# Minibinder contacts with primosomal replication protein N

The target is primosomal replication protein N (PriB) from Betaproteobacteria, a protein involved in restarting DNA replication. The site consists mostly of β-strands, with neighboring loops and the start of a helix.

Target sequence: MNRVDLIAHVEEISPLRYTPSGLPVVEFRLIHESETEEAGIVRKVRLNLKSIAVGILAEKLIRQPLHTSLLFSGFLASGKNSKSVIFHIHSYQTVS

Starting binder, 63 residues: SDDDEEELLRAFSRAFRAYEQGDGEAARAEMLDLYRRFEEGDLDSDDAELLKAYAYELYREES

The two are predicted to dock like this:
Amino acid sequence: MNRVDLIAHVEEISPLRYTPSGLPVVEFRLIHESETEEAGIVRKVRLNLKSIAVGILAEKLIRQPLHTSLLFSGFLASGKNSKSVIFHIHSYQTVS
Amino acid sequence: SDDDEEELLRAFSRAFRAYEQGDGEAARAEMLDLYRRFEEGDLDSDDAELLKAYAYELYREES
Repeated sequence: MNRVDLIAHVEEISPLRYTPSGLPVVEFRLIHESETEEAGIVRKVRLNLKSIAVGILAEKLIRQPLHTSLLFSGFLASGKNSKSVIFHIHSYQTVS
Repeated sequence: SDDDEEELLRAFSRAFRAYEQGDGEAARAEMLDLYRRFEEGDLDSDDAELLKAYAYELYREES
């Protein structure tokens, strides 16, 4: 199973591009910030995660106000010939 | 070949649009077929690798 749910906001987002078949693609950075407690010690957590979306979701995401916290769902995989991990989303929703 | 890759990318785009429209059961079965076609084609483009990853993970997604 390779599923990730992450509360994050978009900090940077690329212009839309299209595959040869016309599928929209967007690349962006997700920032997650939270606090956690381990053994009575409060620790701040920050993630900066390279992310990608395709399809209608990509078109929707480029219109989303930056710095708004959202719940993203997707999977992790490395890009071609890359050591870095990319978060591939397939949905997101408002956090209420 | 370029023609084979373009045709496969178009097939993925159609299947993914069905997934986005909520027809997940039909789209999931098609994703397995697409993944196998991506593997058989041994395609090396960035877009082919991207869509192959989506095809694999969406097929394996539990609903």

All structures and binding effects here are inferred by computation, and none has been measured. The binder meets the site with helix 1, helix 3 and the loop before helix 3. Each candidate is made from, and compared with, the best design so far, called the reference. Replacements are always in the binder, and target residues are identified as such.

## The strand face and the target helix

The first candidate is p.Tyr54Leu + p.Glu62Leu. Tyr54 packs against target Val54, Phe75 and His88 and hydrogen-bonds to the backbone of target Ile89, while Glu62 has no steady partner. The pair is expected to reduce affinity sharply, and no reliable complex emerges. Leucine lacks tyrosine's ring and hydroxyl, which makes position 54 the likelier cause.

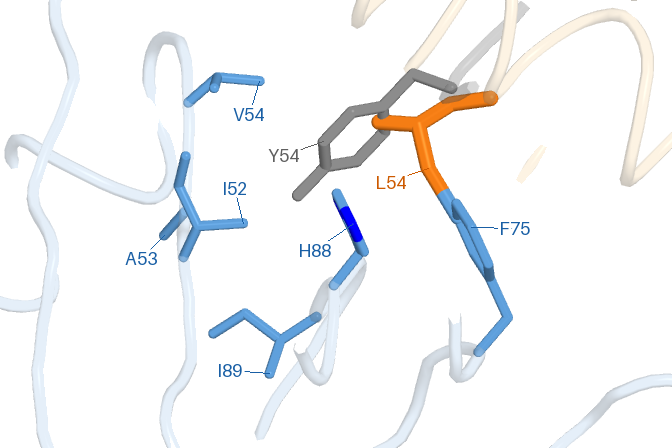
Replacement p.Tyr54Leu near target Val54, Phe75, His88 and Ile89, with the old side chain gray, the new one orange and target residues blue. Only one of the repeated predictions is pictured each time, with dashes for its possible hydrogen bonds; the description keeps to bonds found in a majority of the models.

In p.Glu20Tyr + p.Asp47Gln, two acids change. Glu20 rests against target Gly55 and Ile56 and hydrogen-bonds to the backbone of target Ile56 and Leu57. Asp47 forms a salt bridge with target Arg17 and touches target Thr19. This candidate is also expected to reduce affinity greatly, and its placement is uncertain. A carboxylate suits both an arginine and the exposed backbone NH groups at a helix start, so either loss could be responsible.

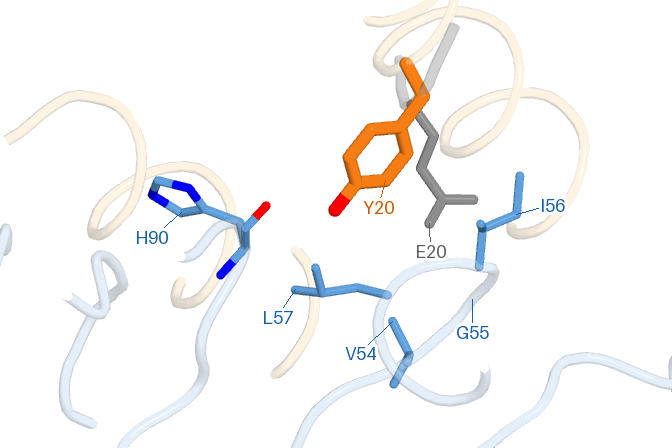
Replacement p.Glu20Tyr, overlaid on the reference pose, near target Gly55, Ile56 and Leu57.

Next, p.Glu49Gln + p.Tyr54Met changes the glutamate lying against target Lys80 along with the tyrosine. It is expected to reduce affinity. Gln49 has no steady contact, Met54 keeps only target Val54, and Leu51 and Ala53 lose their packing. Methionine probably cannot span the surface that the ring covers.

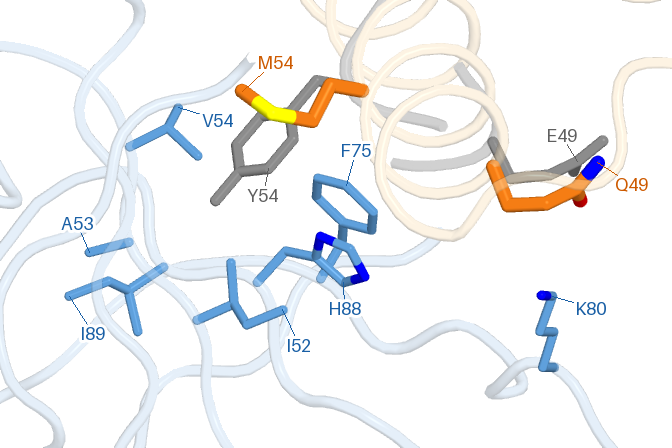
Replacements p.Tyr54Met and p.Glu49Gln near target Val54, Phe75, Lys80 and His88.

## Around the Lys80 loop and the N-terminus of the target

Candidate p.Glu49Gln + p.Ala53Asn pairs the same glutamine with a change to Ala53, which touches only target Phe75. It is expected to enhance affinity and becomes the reference. Gln49 stays against target Lys80. Asn53 packs on target Phe75 and Ala77 and hydrogen-bonds to target His88 and the backbone of target Ser78. Its amide, reaching polar groups that a methyl cannot, plausibly explains the gain, although it is not tested alone.

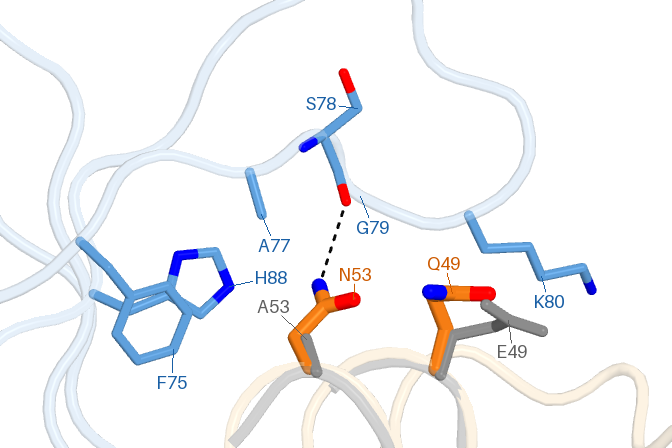
Replacements p.Ala53Asn and p.Glu49Gln near target Phe75, Ala77, Ser78, Lys80 and His88.

With p.Arg10Lys + p.Asp46Lys + p.Glu57Asn, the changes spread across both helices. Arg10 touches target Ser21, Asp46 grazes target Lys80, and Glu57 hydrogen-bonds to target Asn2 and packs on target Phe75. The trio is expected to enhance affinity and is carried forward. Lys10 keeps its contact, Asn57 retains only Phe75, and Lys46 forms a salt bridge with target Glu27 while sitting near the like charge of target Arg17. These mixed changes do not clearly explain the gain.

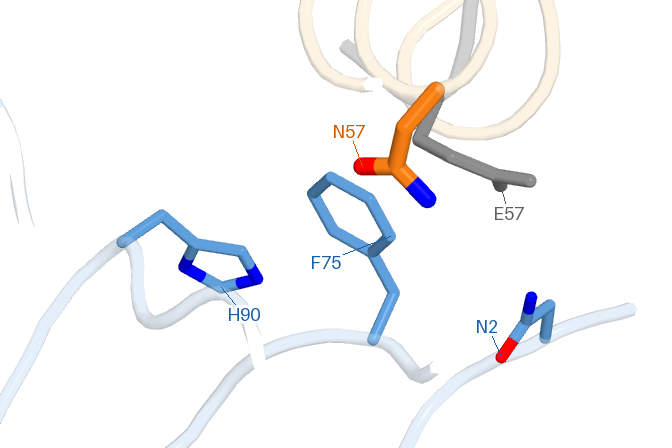
Replacement p.Glu57Asn near target Asn2, Phe75 and His90.

Candidate p.Asp3Glu + p.Lys46Asp + p.Glu61Arg changes the contact-free Asp3, that new lysine, and Glu61, which touches target Met1 and hydrogen-bonds to the backbone of target Asn2. Predicted affinity is about unchanged, so the reference stays. Glu3 finds no partner, Asp46 skims target Lys80, and Arg61 lies against target His90. Giving up the Glu27 bridge may be offset by relieving repulsion from Arg17.

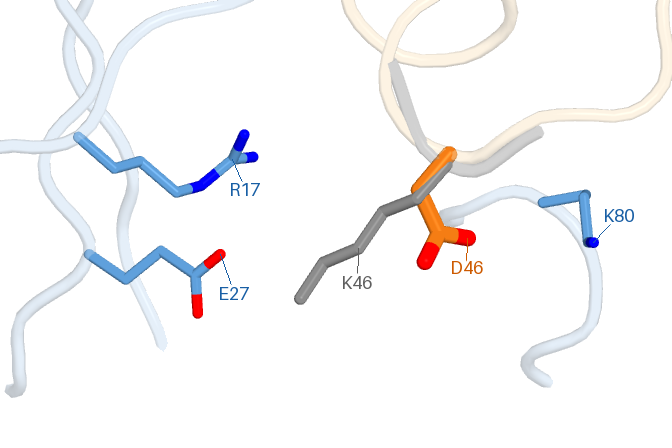
Replacement p.Lys46Asp near target Arg17, Glu27 and Lys80.

## The Ser21 loop and the adjoining strands

In p.Leu9Gln + p.Tyr54Met + p.Glu61Met, Leu9 joins two positions already examined. It packs on target Pro20, and its backbone hydrogen-bonds to target Ser21. Tyr54 now bonds to the backbone of both target Ile52 and Ile89, and Glu61 contacts the target's N-terminus. The combination is expected to reduce affinity severely, with no dependable binding mode. A polar residue beside the proline may compound the loss of the ring.

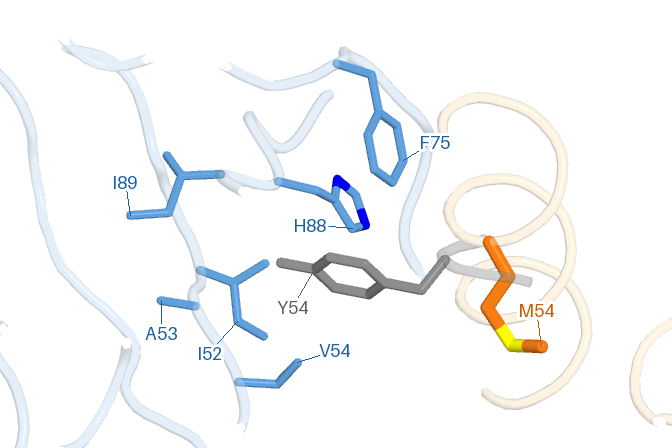
Replacement p.Tyr54Met, overlaid on the reference pose, near target Ile52, Val54, Phe75, His88 and Ile89.

Candidate p.Leu9Val + p.Asp47Ser shortens the residues facing target Pro20 and Arg17. It is expected to reduce affinity by a wide margin. The binder shifts: Val9 lies against target Ser21 and Leu23, Ser47 keeps target Thr19 without the salt bridge, and Ser13 and Glu20 lose hydrogen bonds. The original side chains may together hold the binder in register.

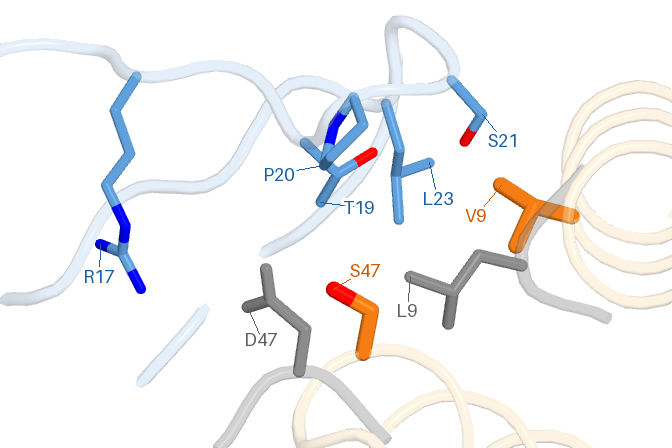
Replacements p.Leu9Val and p.Asp47Ser near target Arg17, Thr19, Pro20, Ser21 and Leu23.

Ser13 hydrogen-bonds to target Ser21, Lys52 has no steady partner, and Tyr54 covers the strands. Changing them as p.Ser13Thr + p.Lys52Met + p.Tyr54Leu is expected to reduce affinity greatly. The complex cannot be modelled with confidence, as in the earlier Leu54 candidate, which casts suspicion on that shared replacement.

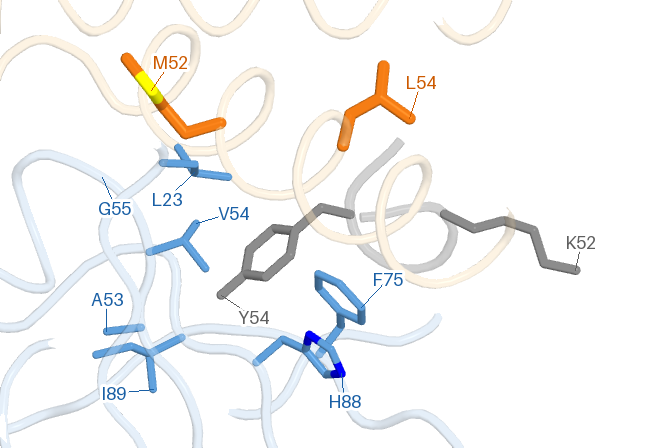
Replacements p.Tyr54Leu and p.Lys52Met near target Leu23, Val54, Phe75 and His88.

## Along binder helix 3

Candidate p.Lys46Asp + p.Tyr54Met + p.Glu61Met replaces the residues contacting target Glu27, the strand face and the target's N-terminus. It is expected to reduce affinity. Met54 again reaches only target Val54, Asp46 grazes target Lys80, and Met61 has no steady contact. Gln49 and Leu51 also lose their packing, suggesting that helix 3 sits less snugly.

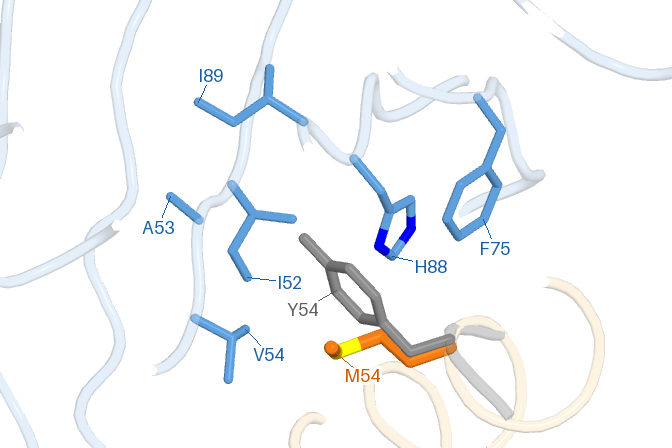
Replacement p.Tyr54Met near target Ile52, Val54, Phe75, His88 and Ile89.

The pair p.Lys46Asp + p.Glu61Met makes the same changes at the Glu27 and N-terminal contacts but keeps the tyrosine. It is expected to leave affinity about level, and the reference is retained. Asp46 again skims target Lys80, and Met61 rests on target His90. Since the previous candidate differs only at position 54, its predicted loss can be assigned to p.Tyr54Met.

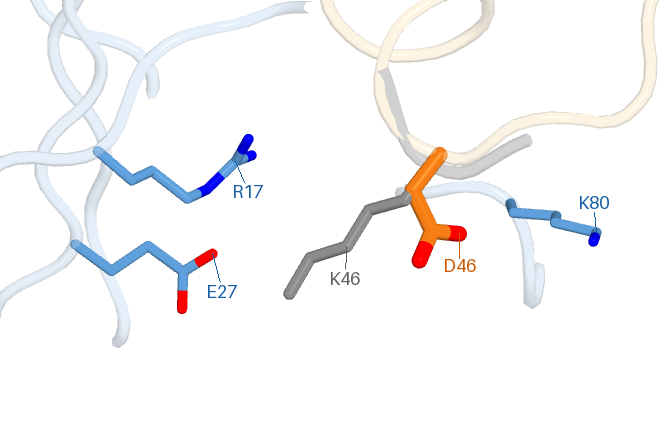
Replacement p.Lys46Asp beside target Arg17, Glu27 and Lys80.

In p.Asp44Phe + p.Asn53Lys, the outgoing aspartate forms a salt bridge with target Lys80, and the asparagine bonds to target Ser78 and His88. This pair is expected to reduce affinity. Phe44 finds no partner. Lys53 keeps target Phe75 and the Ser78 backbone bond but loses target Ala77 and His88. The compact amide probably fits better, though the missing salt bridge may also count.

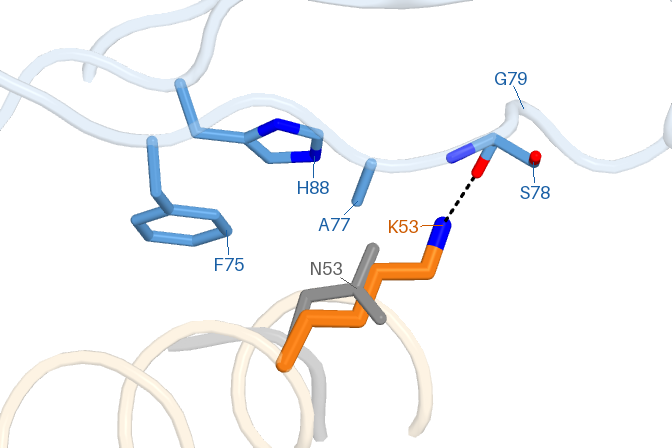
Replacement p.Asn53Lys near target Phe75, Ala77, Ser78 and His88.

Candidate p.Glu6Ser + p.Gln49Met + p.Tyr54Val changes the contact-free Glu6, the glutamine against target Gly79 and Lys80, and the tyrosine on the strands. It is expected to reduce affinity steeply and yields no trustworthy arrangement. Valine is probably too short to fill the ring's space, and it cannot supply the hydroxyl's bonds.

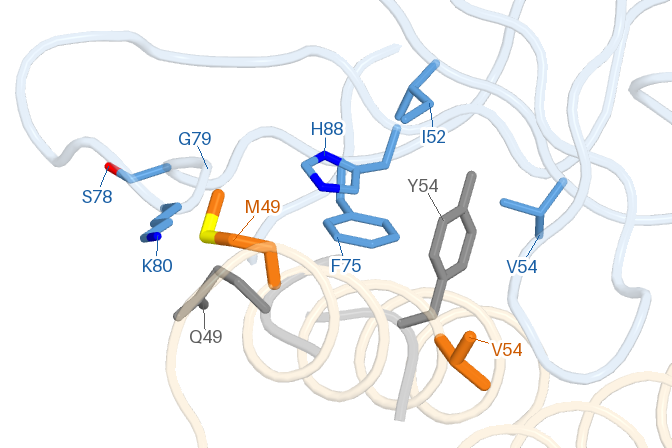
Replacements p.Tyr54Val and p.Gln49Met, overlaid on the reference pose, near target Val54, Phe75, Gly79, Lys80 and His88.

Next comes p.Leu50Lys + p.Asn53Arg + p.Tyr54Phe. Leu50 packs on target Val25, Ile52 and Val54, while Asn53 and Tyr54 share target Phe75 and His88. The set is expected to reduce affinity drastically, and the binder's position is unresolved. It puts a charge on a hydrophobic patch, enlarges residue 53 and removes the hydroxyl, so it cannot show whether phenylalanine alone would serve.

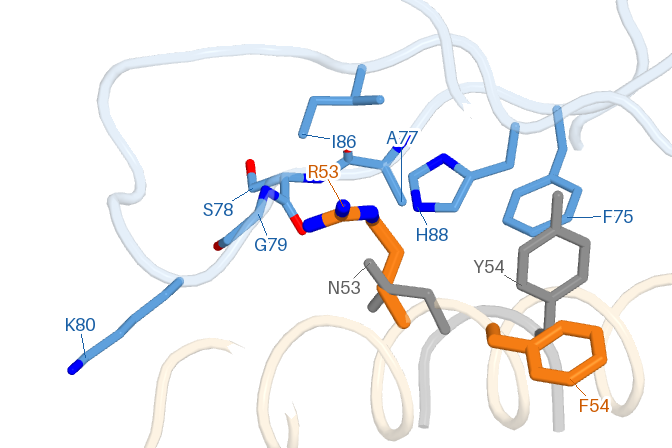
Replacements p.Tyr54Phe and p.Asn53Arg, overlaid on the reference pose, near target Phe75, Ala77, Ser78 and His88.

## Binder helix 1 and the stretch from target Arg17 to Leu23

Candidate p.Lys10Ala + p.Asp47Lys trims the residue touching target Ser21 and reverses the charge paired with target Arg17. It is expected to reduce affinity heavily, with no credible docked structure. Repulsion between Lys47 and Arg17 is a likely cause, and every candidate lacking Asp47 has fared poorly.

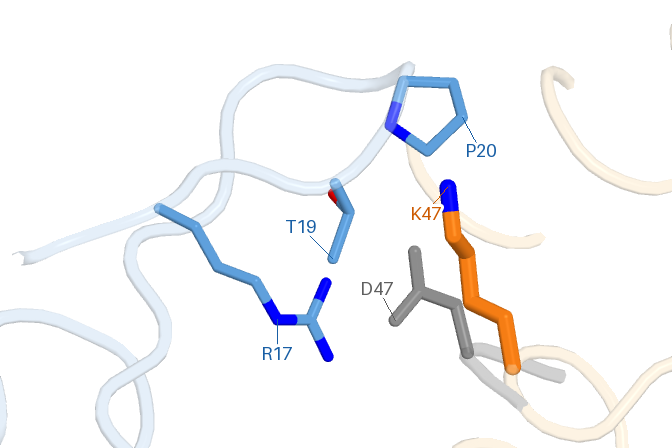
Replacement p.Asp47Lys, overlaid on the reference pose, near target Arg17, Thr19 and Pro20.

In p.Leu9Val + p.Phe16Met + p.Glu20Lys, the original residues contact target Pro20, Val54 and Ile56, respectively. The trio is expected to reduce affinity greatly. The binder moves, leaving Val9 on target Leu23, Met16 on target His90 and Lys20 only brushing target Ile56. Lysine cannot accept a backbone hydrogen bond as glutamate does, and both Val9 candidates shift, so several causes are plausible.

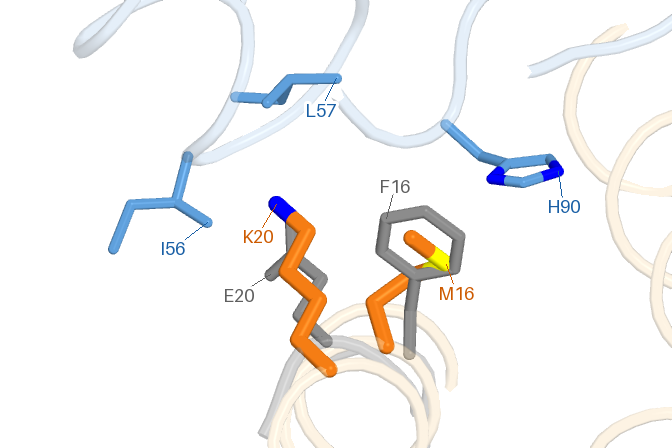
Replacements p.Glu20Lys and p.Phe16Met, with the reference binder overlaid on the new pose, near target Ile56, Leu57 and His90.

Candidate p.Ser13Thr + p.Lys46Ala changes the serine bonded to target Ser21 and the lysine near target Arg17 and Glu27. It is expected to enhance affinity and takes over as the reference. Thr13 keeps the hydrogen bond and adds packing on target Leu23, Ala46 grazes target Lys80, and Asn57 gains a bond to target His90. Threonine's extra methyl may help, as may removing a charge near Arg17. Its earlier poor showing probably reflects its companions, especially Leu54.

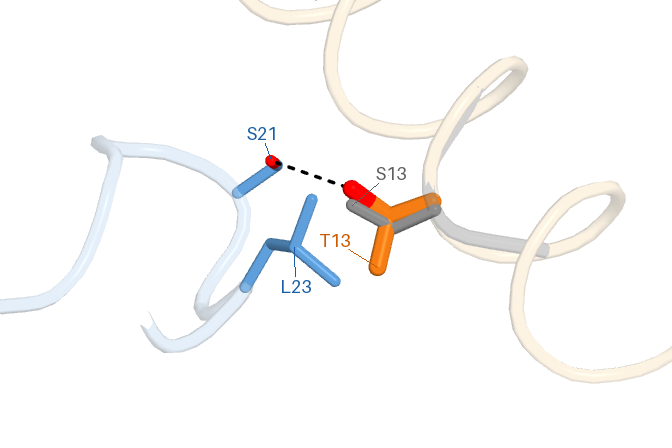
Replacement p.Ser13Thr near target Ser21 and Leu23.

With p.Lys10Gln + p.Ala46Asp, the residues changed are those touching target Ser21 and skimming target Lys80. Affinity is expected to stay much the same, and neither replacement is kept. Both new residues repeat the old contacts, suggesting that these positions allow some variety.

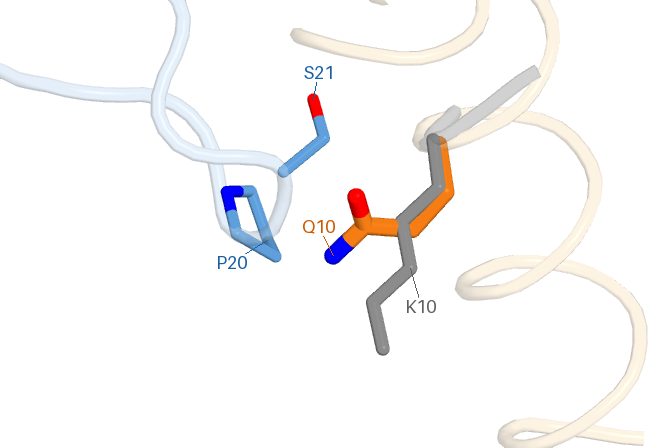
Replacement p.Lys10Gln near target Pro20 and Ser21.

In p.Leu43Tyr + p.Leu51Met + p.Glu61Arg, Leu43 has no steady partner, Leu51 only brushes target Leu23, and Glu61 bonds to the backbone of target Asn2. The combination is expected to enhance affinity and is adopted. Tyr43 makes no steady contact, Met51 packs on target Thr19 and Leu23, and Arg61 rests on target His90. Methionine's longer reach is a plausible explanation, since Arg61 appeared earlier in a neutral candidate, but no replacement is isolated.

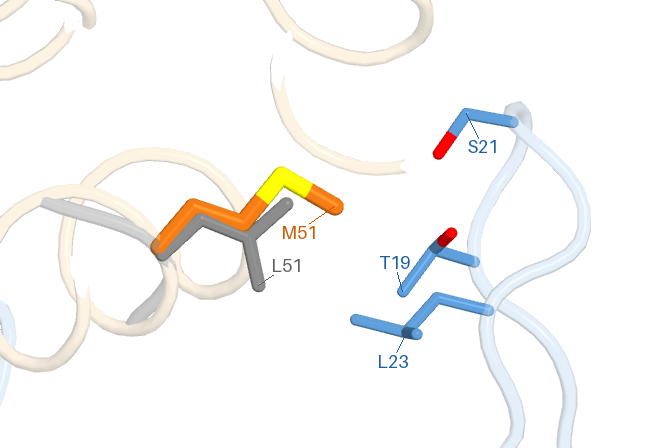
Replacement p.Leu51Met near target Thr19, Ser21 and Leu23.

## The complete interface

This last reference is the best design overall. It has a confidently modelled interface and is expected to bind far more strongly than the start. It carries p.Arg10Lys + p.Ser13Thr + p.Leu43Tyr + p.Asp46Ala + p.Glu49Gln + p.Leu51Met + p.Ala53Asn + p.Glu57Asn + p.Glu61Arg.

Final binder: SDDDEEELLKAFTRAFRAYEQGDGEAARAEMLDLYRRFEEGDYDSADAQLMKNYAYNLYRRES

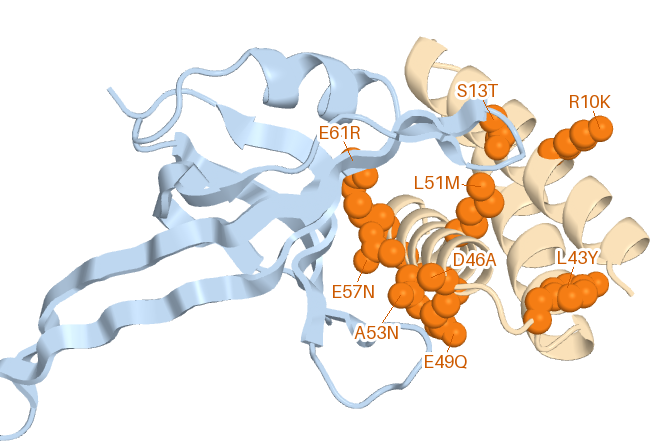
The final complex, with the target pale blue, the binder pale orange and side chains that differ from the start as orange spheres.

The predictions most clearly favor tyrosine at binder position 54, with its ring on target Val54, Phe75 and His88 and its hydroxyl available to the strand backbone. Beside it, they favor hydrophobic Leu50 and a small amide at 53 that reaches target Ser78 and His88. Acids at 47 and 20 suit target Arg17 and the start of the target helix. Around target Thr19 to Leu23, the preferred arrangement combines nonpolar Leu9, Phe12, Phe16 and Met51 with threonine's hydroxyl and methyl at 13. Positions 10, 46 and 61 appear more permissive.

The predictions disfavor aliphatic residues at 54. With less certainty, because these changes came in combination, they also disfavor losing either acid, a shorter or polar residue at 9, and positive charges at 20, 47, 50 or 53.